An antibody Fv against a bacterial single-stranded DNA-binding protein

The surface this antibody covers is formed by a short helix, the neighbouring strands and the C-terminal tail of the single-stranded DNA-binding protein from an Actinomycetes bacterium. The helix carries arginines, while the strands and tail mix charged, polar and aliphatic side chains. All structures and binding outcomes here are computed, not measured.

Target sequence: MHKAHVNLVDLIGEVSEVPTEVTLPSGEEIIEIRLAVAPTGSAKSSLDVTVREKSLMRRARGLKVGNTIAVQGELRRRFWKSRGSISTRLDIEADSLEKVG

Starting antibody: VH: EVQLQESGPSLVKPSQTLSLTCSVTGDSVTSGRWSWIRKFPGNKLEYMGYIDSSGGTYYHPSLKSRISITRDTSKNQHYLQLSSVTTEDTATYYCANTIRGYWGEGTLVTVSA VL: DIVLTQSPATLSVTPGDSVSLSCRASQSIDDWLHWYQQKSHESPRLLIKYADESLSGIPSRFSGSGSGTDFTLSINSVETEDFGMYFCQQSNSDPRTFGGGTKLEIK

Folding the sequences together gives this model.
């Protein structure tokens, strides 16, 4: 029996730092957005959102500290070599960005 | 395939509350932002408001005292209520997820004595 | 509120003509501008999002350009199926707003 798999992240939060251009070890350029998320009744979290798609990167570059945004995306594990070993990081990869407010 | 369908009365009397339902298939009402938009005679569009993934709502300031957008996640529906209607509320009402390009077929609501 | 001014209000053309529809915002909205087509008795259809990104399945004769306050929807070689209303819509800030529309009609 085949069952549908789900990998979905849905966040609404505030941009807490100027989005950063990053060149990955592969040479790929991405944008990282630091998002402050403080749901009512929960502790504040600081989450990093990775933007790879070119049109989203253009919108990410235009974001300012204090903007509230809605992000939909996926959790993905990124791998790279670091000093002869494999390093890994769990990324929130954006599929969409939308201003709120 | 994602489909949205509005349902509700086509005729409402002045001072009554307009109540519409948006039934969503193919996507969850808890994912993204789900909106109500209306088109007046003369082709003017108004973005009335939305409900987001957290259940938070935004309402157009001109409607804020009269509008309510809610959802029922178990039925995968979201709802519009607009109180104290007048003939100026006569319009075609759409439910939508505008960023994803999903729109219902629209329902004409006439407010008339 | 951000006001979107569309011009012209009506554009009469012959199939095969190439046309440009204008949308001007009352303040900068960067590229948070979207274009819709609406034919008689149909729901709006999203053509272009974020000023210049075409949706899948939209004919290549439709293209968008602009940023900031001035935006253009271009239709290369208008086809008979293209006649109808065109609206711009901004998602830069609440309240979300639509332009007044441009009616594209046969000459």
């Amino acid at each position: 029996m085949h069952k549908a798999h789900v990998n979905l992240v849905d966040l609404i939060g505030e941009v807490s730092e100027v989005p950063t251009e990053v060149t990955l070890p592969s040479g790929e350029e991405i944008i990282e957005i630091r998002l402050a998320v403080a749901p009512t009744g929960s502790a504040k979290s600081s989450l990093d959102v990775t933007v790879r798609e070119k049109s989203l990167m253009r919108r990410a570059r235009g974001l300012k500290v204090g903007n509230t945004i809605a992000v939909q995306g996926e959790l993905r594990r990124r791998f790279w070599k670091s000093r002869g070993s494999i390093s890994t990081r769990l990324d929130i990869e954006a599929d969409s960005l939308e201003k709120v407010g | 395939e994602v489909q949205l369908q509005e349902s509700g009365p086509s005729l409402v009397k002045p001072s009554q509350t307009l109540s519409l339902t948006c039934s969503v298939t193919g996507d969850s009402v808890t994912s993204g932002r789900w909106s109500w938009i209306r088109k007046f005679p003369g082709n003017k569009l108004e973005y009335m408001g939305y409900i987001d993934s957290s259940g938070g709502t935004y309402y157009h300031p001109s409607l804020k005292s009269r509008i309510s957008i809610t959802r029922d996640t178990s039925k995968n529906q979201h709802y519009l209520q607009l109180s104290s209607v007048t003939t100026e509320d006569t319009a075609t009402y759409y439910c939508a997820n505008t960023i994803r390009g999903y729109w219902g077929e629209g329902t004409l609501v006439t407010v008339s004595a | 509120d951000i006001v979107l001014t569309q011009s012209p209000a009506t554009l009469s053309v012959t199939p095969g003509d190439s046309v440009s529809l204008s949308c001007r915002a009352s303040q900068s909205i960067d590229d948070w501008l979207h274009w819709y087509q609406q034919k008689s008795h149909e729901s709006p259809r999203l053509l272009i999002k974020y000023a210049d990104e075409s949706l899948s399945g939209i004919p290549s004769r439709f293209s968008g350009s602009g940023s900031g306050t001035d935006f253009t929807l271009s239709i290369n070689s208008v086809e008979t199926e293209d006649f109808g209303m065109y609206f711009c819509q901004q998602s830069n800030s609440d309240p979300r707003t639509f332009g007044g529309g441009t009616k594209l009609e046969i000459k």

Numbering is sequential along each chain and follows no antibody scheme. Antibody residues are labelled heavy or light, and all others belong to the target. At the start, the light chain faces the target's helix at Ser55, Arg58 and Arg59, the heavy chain faces its strands at Asp10, Ile12 and Gln72, and the two share the stretch from Leu97 to Gly101. Each variant is made from and compared with the current lead, initially the starting antibody.

The first variant combines heavy Ser53 to Arg, heavy Ile99 to Asp and light Ser91 to Tyr. The original residues respectively hydrogen-bond to target Asp10, rest against Glu98 and graze Lys99. For binding to the target, the combination is predicted to be very harmful. No reliable complex emerges. An aspartate beside target Glu98 may be repelled, but either larger side chain could also crowd the interface.

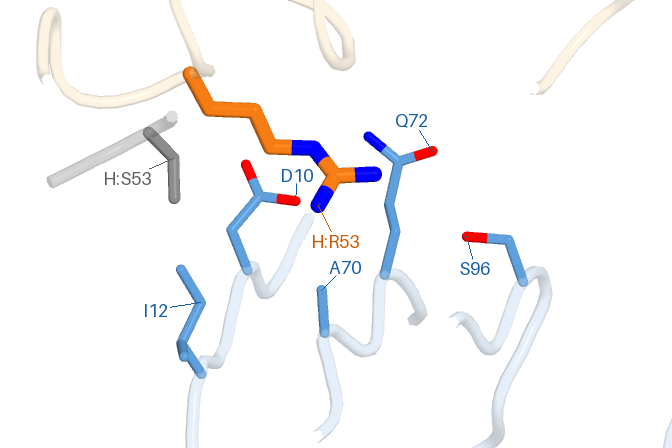
Heavy Ser53 to Arg, with the old side chain in gray, the new one in orange and target residues, including Asp10, Ile12 and Gln72, in blue. These views use one predicted model apiece and draw its polar contacts as dashes; the description keeps to bonds found in a majority of the models.

Heavy Ile99 to Val, made alone, shortens the side chain that lies against target Glu98. The change leaves predicted affinity about the same and is not kept. Valine makes the same contact, suggesting that the extra carbon of isoleucine contributes little.

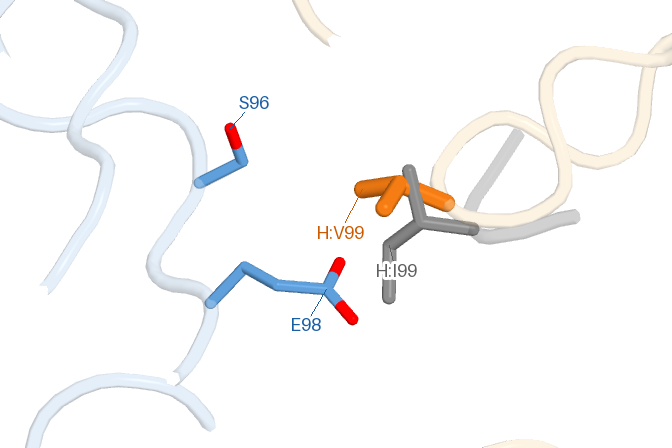
Heavy Ile99 to Val beside target Ser96 and Glu98.

Next come heavy Tyr50 to Lys, light Trp32 to Gln and light Arg96 to Asp. The tyrosine brushes target Val100 and Gly101, the tryptophan packs against Arg59, Leu97, Glu98 and Lys99, and the arginine hydrogen-bonds to the Lys99 backbone. The set appears to impair modelled binding severely. The antibody cannot be placed with confidence. Losing the broad indole ring is one plausible cause, although the charge changes may also matter.

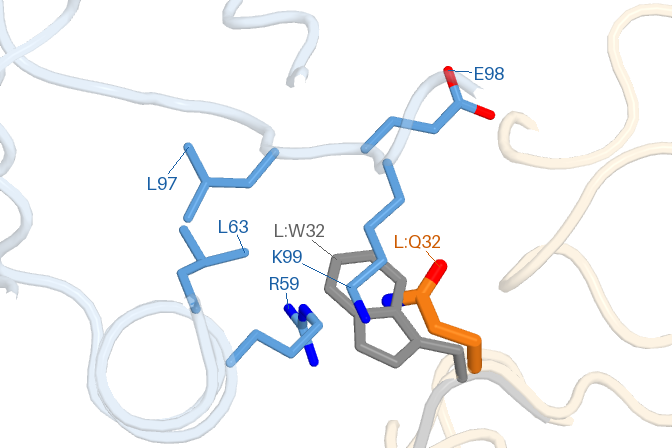
Light Trp32 to Gln, laid onto the earlier design's pose, with target Arg59, Leu97, Glu98 and Lys99.

Heavy Arg33 to Ile is paired with heavy Ile99 to Ala. Both original residues lie against target Glu98, and the arginine also forms a salt bridge with it and a hydrogen bond to the Lys99 backbone. For predicted binding, the pair is beneficial, and this variant becomes the current lead. Both new side chains still meet Glu98, while heavy Tyr50 now settles against target Val100 and hydrogen-bonds to the Gly101 backbone. Smaller residues may let the tail sit closer and so repay the lost salt bridge, but neither mutation can be credited alone.

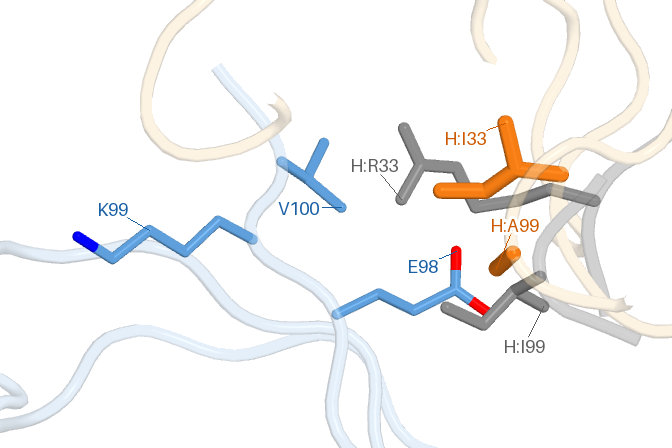
Heavy Arg33 to Ile and heavy Ile99 to Ala near target Glu98, Lys99 and Val100.

Heavy Tyr50 to Asn replaces that tyrosine at the tail. With it come light Ser91 to Arg and light Asn92 to His, where the serine skims target Lys99 and the asparagine hydrogen-bonds to it. These changes sharply decrease the antibody's predicted affinity. There is no dependable pose to inspect, though a missing ring and a new positive charge near Lys99 are both reasonable suspects.

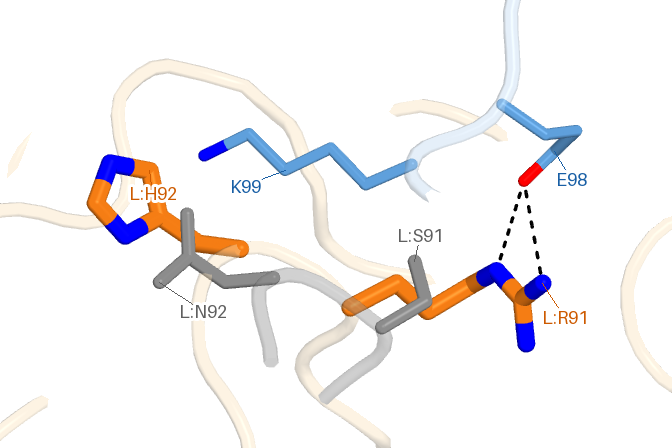
Light Ser91 to Arg and light Asn92 to His beside target Glu98 and Lys99.

Another variant carries heavy Thr30 to Ser, light Asp30 to Asn and light Trp32 to Asn. The threonine just reaches target Asp10 and the aspartate skirts Gly62 and Lys64, while the tryptophan spans helix and strand. The mutations appear to impair computed binding. Light Asn32 holds no steady contact, heavy Tyr50 loses its bond to target Gly101, and heavy Ala99 leaves Glu98. Heavy Ser31, light Asn92 and light Arg96 gain polar contacts, which apparently cannot replace the lost packing.

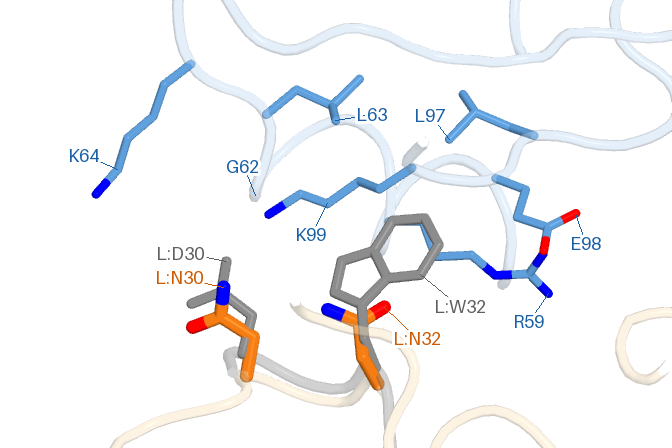
Light Trp32 to Asn and light Asp30 to Asn with target Arg59, Gly62, Lys64 and Leu97 through Lys99.

Heavy Asp52 to Trp enlarges a residue lying against target Ile12, and light Trp32 to Asp puts an acid where the indole meets Arg59 and Leu97 through Lys99. For binding, this pairing is expected to be very harmful. No convincing complex is found. The aspartate probably gives up packing and may repel target Glu98, while the new tryptophan may be too large for its site.

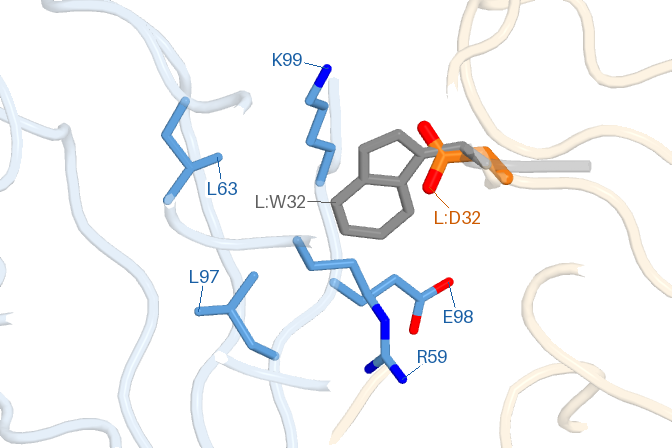
Light Trp32 to Asp among target Arg59, Leu63, Leu97, Glu98 and Lys99.

Light Asp52 to Tyr and light Glu53 to Gln neutralize two acids facing the helix. The aspartate forms a salt bridge with target Arg58, and the glutamate forms one with Arg59 while also packing against and hydrogen-bonding to Ser55. The double change greatly decreases predicted affinity. The binding geometry becomes uncertain, consistent with charge pairing helping to anchor the light chain, although the tyrosine's bulk could contribute.

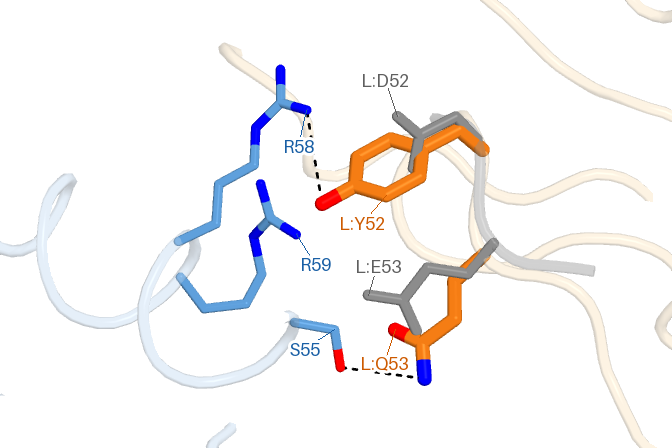
Light Glu53 to Gln and light Asp52 to Tyr facing target Ser55, Arg58 and Arg59.

Heavy Asp52 to Val, on its own, exchanges the carboxylate beside target Ile12 for a nonpolar group of similar size. It appears to improve modelled binding greatly and joins the current lead. Valine still packs against Ile12 and gains no partners, so the contacts alone do not explain the effect. A likely reason is that covering an isoleucine with valine avoids the cost of stripping water from a charge.

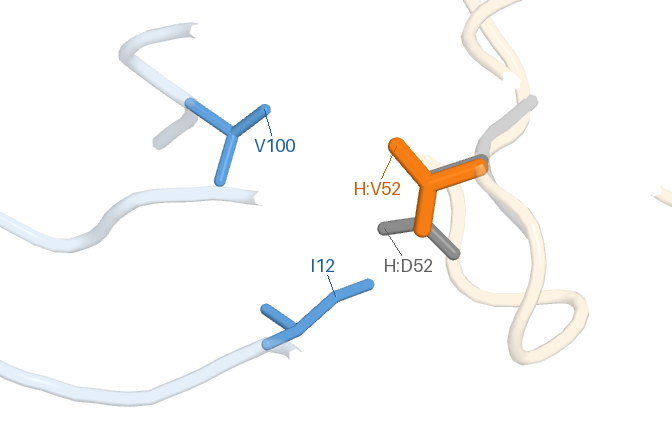
Heavy Asp52 to Val beside target Ile12 and Val100.

Heavy Arg100 to Tyr comes with light Glu53 to Thr. The arginine hydrogen-bonds to target Gln72, while the glutamate rests on Ser55 and pairs with Arg59. For predicted binding, the two together are harmful. The tyrosine bonds to both Gln72 and Ser96, and the heavy Gly32 backbone gains a bond to target Asp10, but the threonine only grazes Arg58. Losing the salt bridge at the helix may outweigh the added hydrogen bonds.

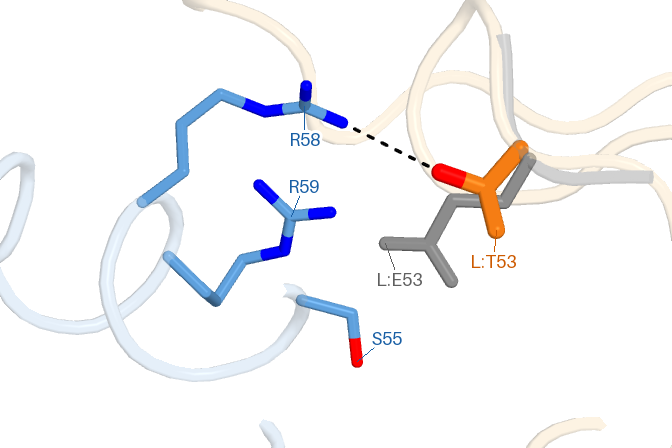
Light Glu53 to Thr near target Ser55, Arg58 and Arg59.

Heavy Val52 to Leu, heavy Tyr58 to Val and light Arg96 to Asp alter residues that meet target Ile12, Gly101 and the Lys99 backbone, respectively. The changes decrease the antibody's computed affinity. Leucine reaches Val100 as well as Ile12, but the other two new residues make no lasting contact, and heavy Tyr50 releases the tail. Although light Asp94 gains a backbone bond to target Gly101, a looser hold on the tail is the likely cost. The leucine's own effect is unresolved.

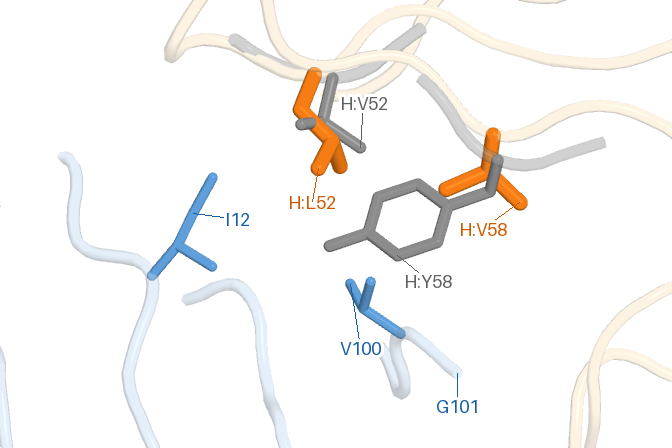
Heavy Val52 to Leu and heavy Tyr58 to Val with target Ile12, Val100 and Gly101.

Light Leu55 to Met changes a residue that has no regular contact with the target. It appears to have essentially no effect on predicted binding and is not retained. Methionine also stays off the target, which probably explains the indifference.

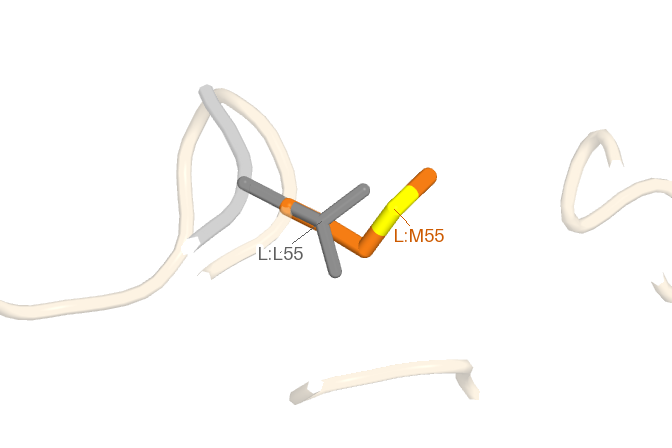
Light Leu55 to Met, with no target residue near enough to be drawn.

The next variant joins heavy Tyr50 to Phe, heavy Ser54 to Gly and light Tyr50 to Leu. The heavy tyrosine holds target Val100 and Gly101, and the serine brushes Ile12. The light tyrosine lies against Arg59 and hydrogen-bonds to Glu98 and, through its backbone, to Arg58. For binding, the set is predicted to be very harmful. Without a trustworthy pose the cause is unclear, but removing both hydroxyls and one ring could weaken the hold on tail and helix at once.

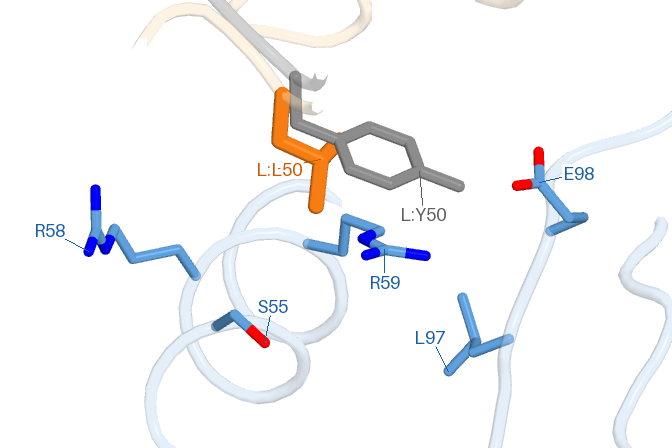
Light Tyr50 to Leu near target Arg58, Arg59, Leu97 and Glu98.

Heavy Thr30 to Ser, heavy Ser31 to Leu and light Ala51 to Val are made together. The threonine lightly touches target Asp10, the serine hydrogen-bonds to Gln72, and the alanine has no steady partner. The changes increase predicted affinity, and all three pass into the current lead. Heavy Leu31 trades the hydrogen bond for packing against target Asp10, while the other two make no sustained contact. Broader coverage of the strand may be responsible, though an indirect effect of the other mutations cannot be excluded.

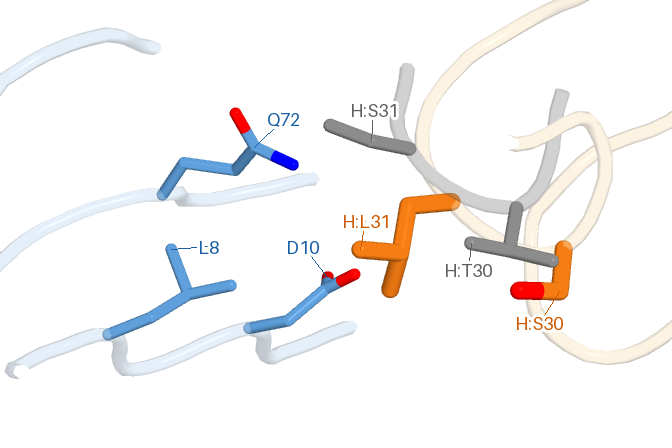
Heavy Ser31 to Leu and heavy Thr30 to Ser beside target Leu8, Asp10 and Gln72.

Light Asp30 to His alters a residue in glancing contact with target Gly62. It appears to leave modelled binding about the same and is not carried forward. Histidine packs against Gly62, heavy Leu31 reaches target Leu8, and light Asn92 adds a backbone hydrogen bond to target Lys99. The contacts do not explain why these additions bring no gain.

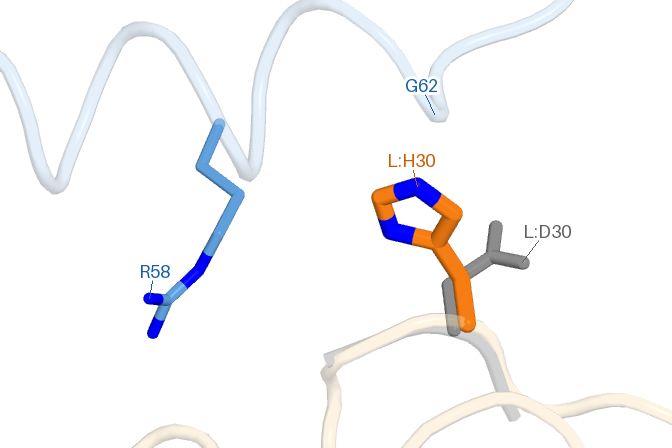
Light Asp30 to His near target Arg58 and Gly62.

Heavy Ser53 to Ala accompanies light Asp94 to Gly. In the current lead, the serine only skims target Asp10 and Ile12, whereas the aspartate lies against Gly101 and hydrogen-bonds to its backbone. For computed binding, the pair is harmful. Alanine keeps the same faint contacts and heavy Val52 gains target Val100, but glycine scarcely reaches Gly101. The weaker grip on the terminus, perhaps with a more flexible loop, is the likelier cause.

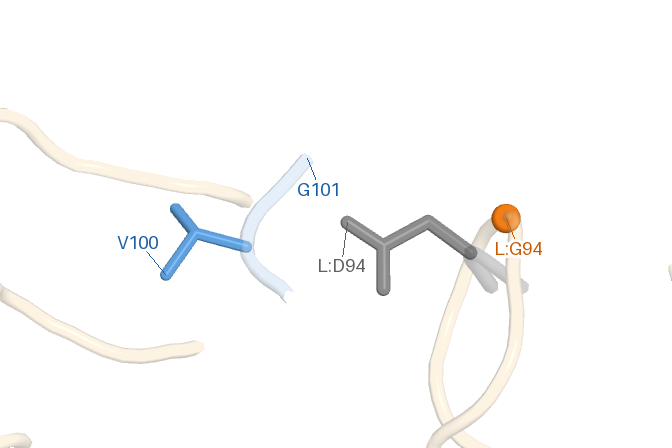
Light Asp94 to Gly beside target Val100 and Gly101.

Light Trp32 to Phe and light Tyr50 to Phe keep both positions aromatic. The tryptophan covers target Arg59 and Leu97 through Lys99, and the tyrosine engages Arg58, Arg59 and Glu98. The changes decrease the antibody's predicted affinity. Light Phe32 retains only target Lys99, and light Phe50 lacks the hydrogen bond to Glu98. Light Asp30 and light Glu53 gain salt bridges to target Lys64 and Arg58, respectively, while the glutamate loses its hydrogen bond to Ser55. Ring size, the hydroxyl or both seem to matter beyond aromatic character.

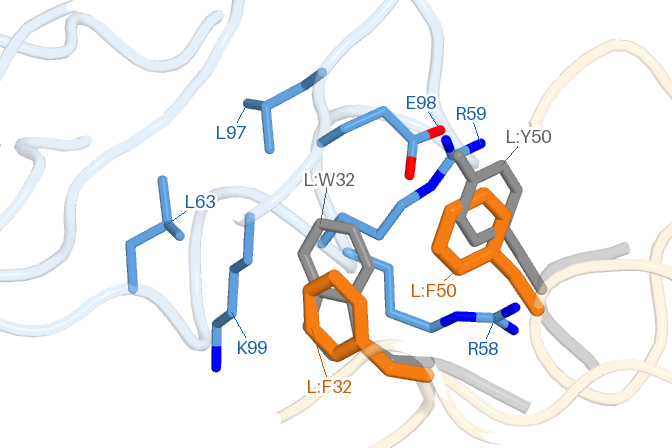
Light Tyr50 to Phe and light Trp32 to Phe with target Arg58, Arg59 and Leu97 through Lys99.

The best design overall carries heavy Thr30 to Ser, heavy Ser31 to Leu, heavy Arg33 to Ile, heavy Asp52 to Val, heavy Ile99 to Ala and light Ala51 to Val. It is predicted to bind far better than the starting antibody, and its interface is modelled with confidence.

Final antibody: VH: EVQLQESGPSLVKPSQTLSLTCSVTGDSVSLGIWSWIRKFPGNKLEYMGYIVSSGGTYYHPSLKSRISITRDTSKNQHYLQLSSVTTEDTATYYCANTARGYWGEGTLVTVSA VL: DIVLTQSPATLSVTPGDSVSLSCRASQSIDDWLHWYQQKSHESPRLLIKYVDESLSGIPSRFSGSGSGTDFTLSINSVETEDFGMYFCQQSNSDPRTFGGGTKLEIK

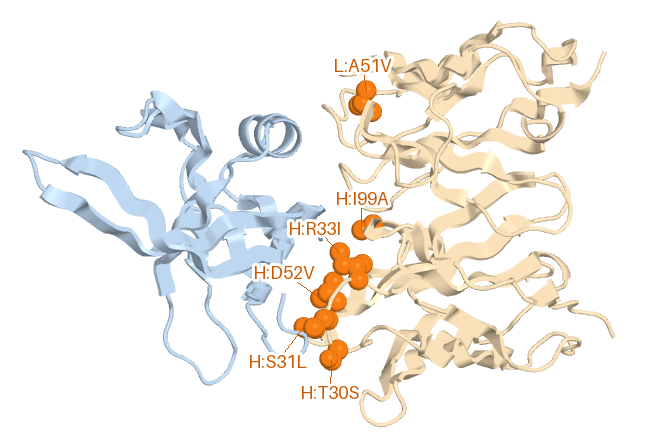
The final complex, with the target in pale blue, the antibody in pale orange and the side chains that differ from the start as orange spheres.

Over the target's strands, the predictions favor small to medium nonpolar side chains. The clearest case is heavy Val52 against target Ile12. Heavy Ile33 and heavy Ala99 at target Glu98, and heavy Leu31 at target Asp10, follow the same pattern, though each is supported only as part of a combination. At the helix, the favored design meets the target's arginines with light Asp31, light Asp52 and light Glu53, and bridges to the neighbouring strand with the large rings of light Trp32 and light Tyr50. It holds target Lys99 through Gly101 by aromatic packing from heavy Tyr50 and heavy Tyr58 and by hydrogen bonds from light Asn92, light Asp94 and light Arg96.

Mostly on the evidence of combined mutations, the predictions disfavor shrinking light Trp32, replacing either chain's Tyr50, neutralizing the acids that pair with the helix, or removing side chains that hold the tail. New polar contacts elsewhere are not expected to make up for those losses.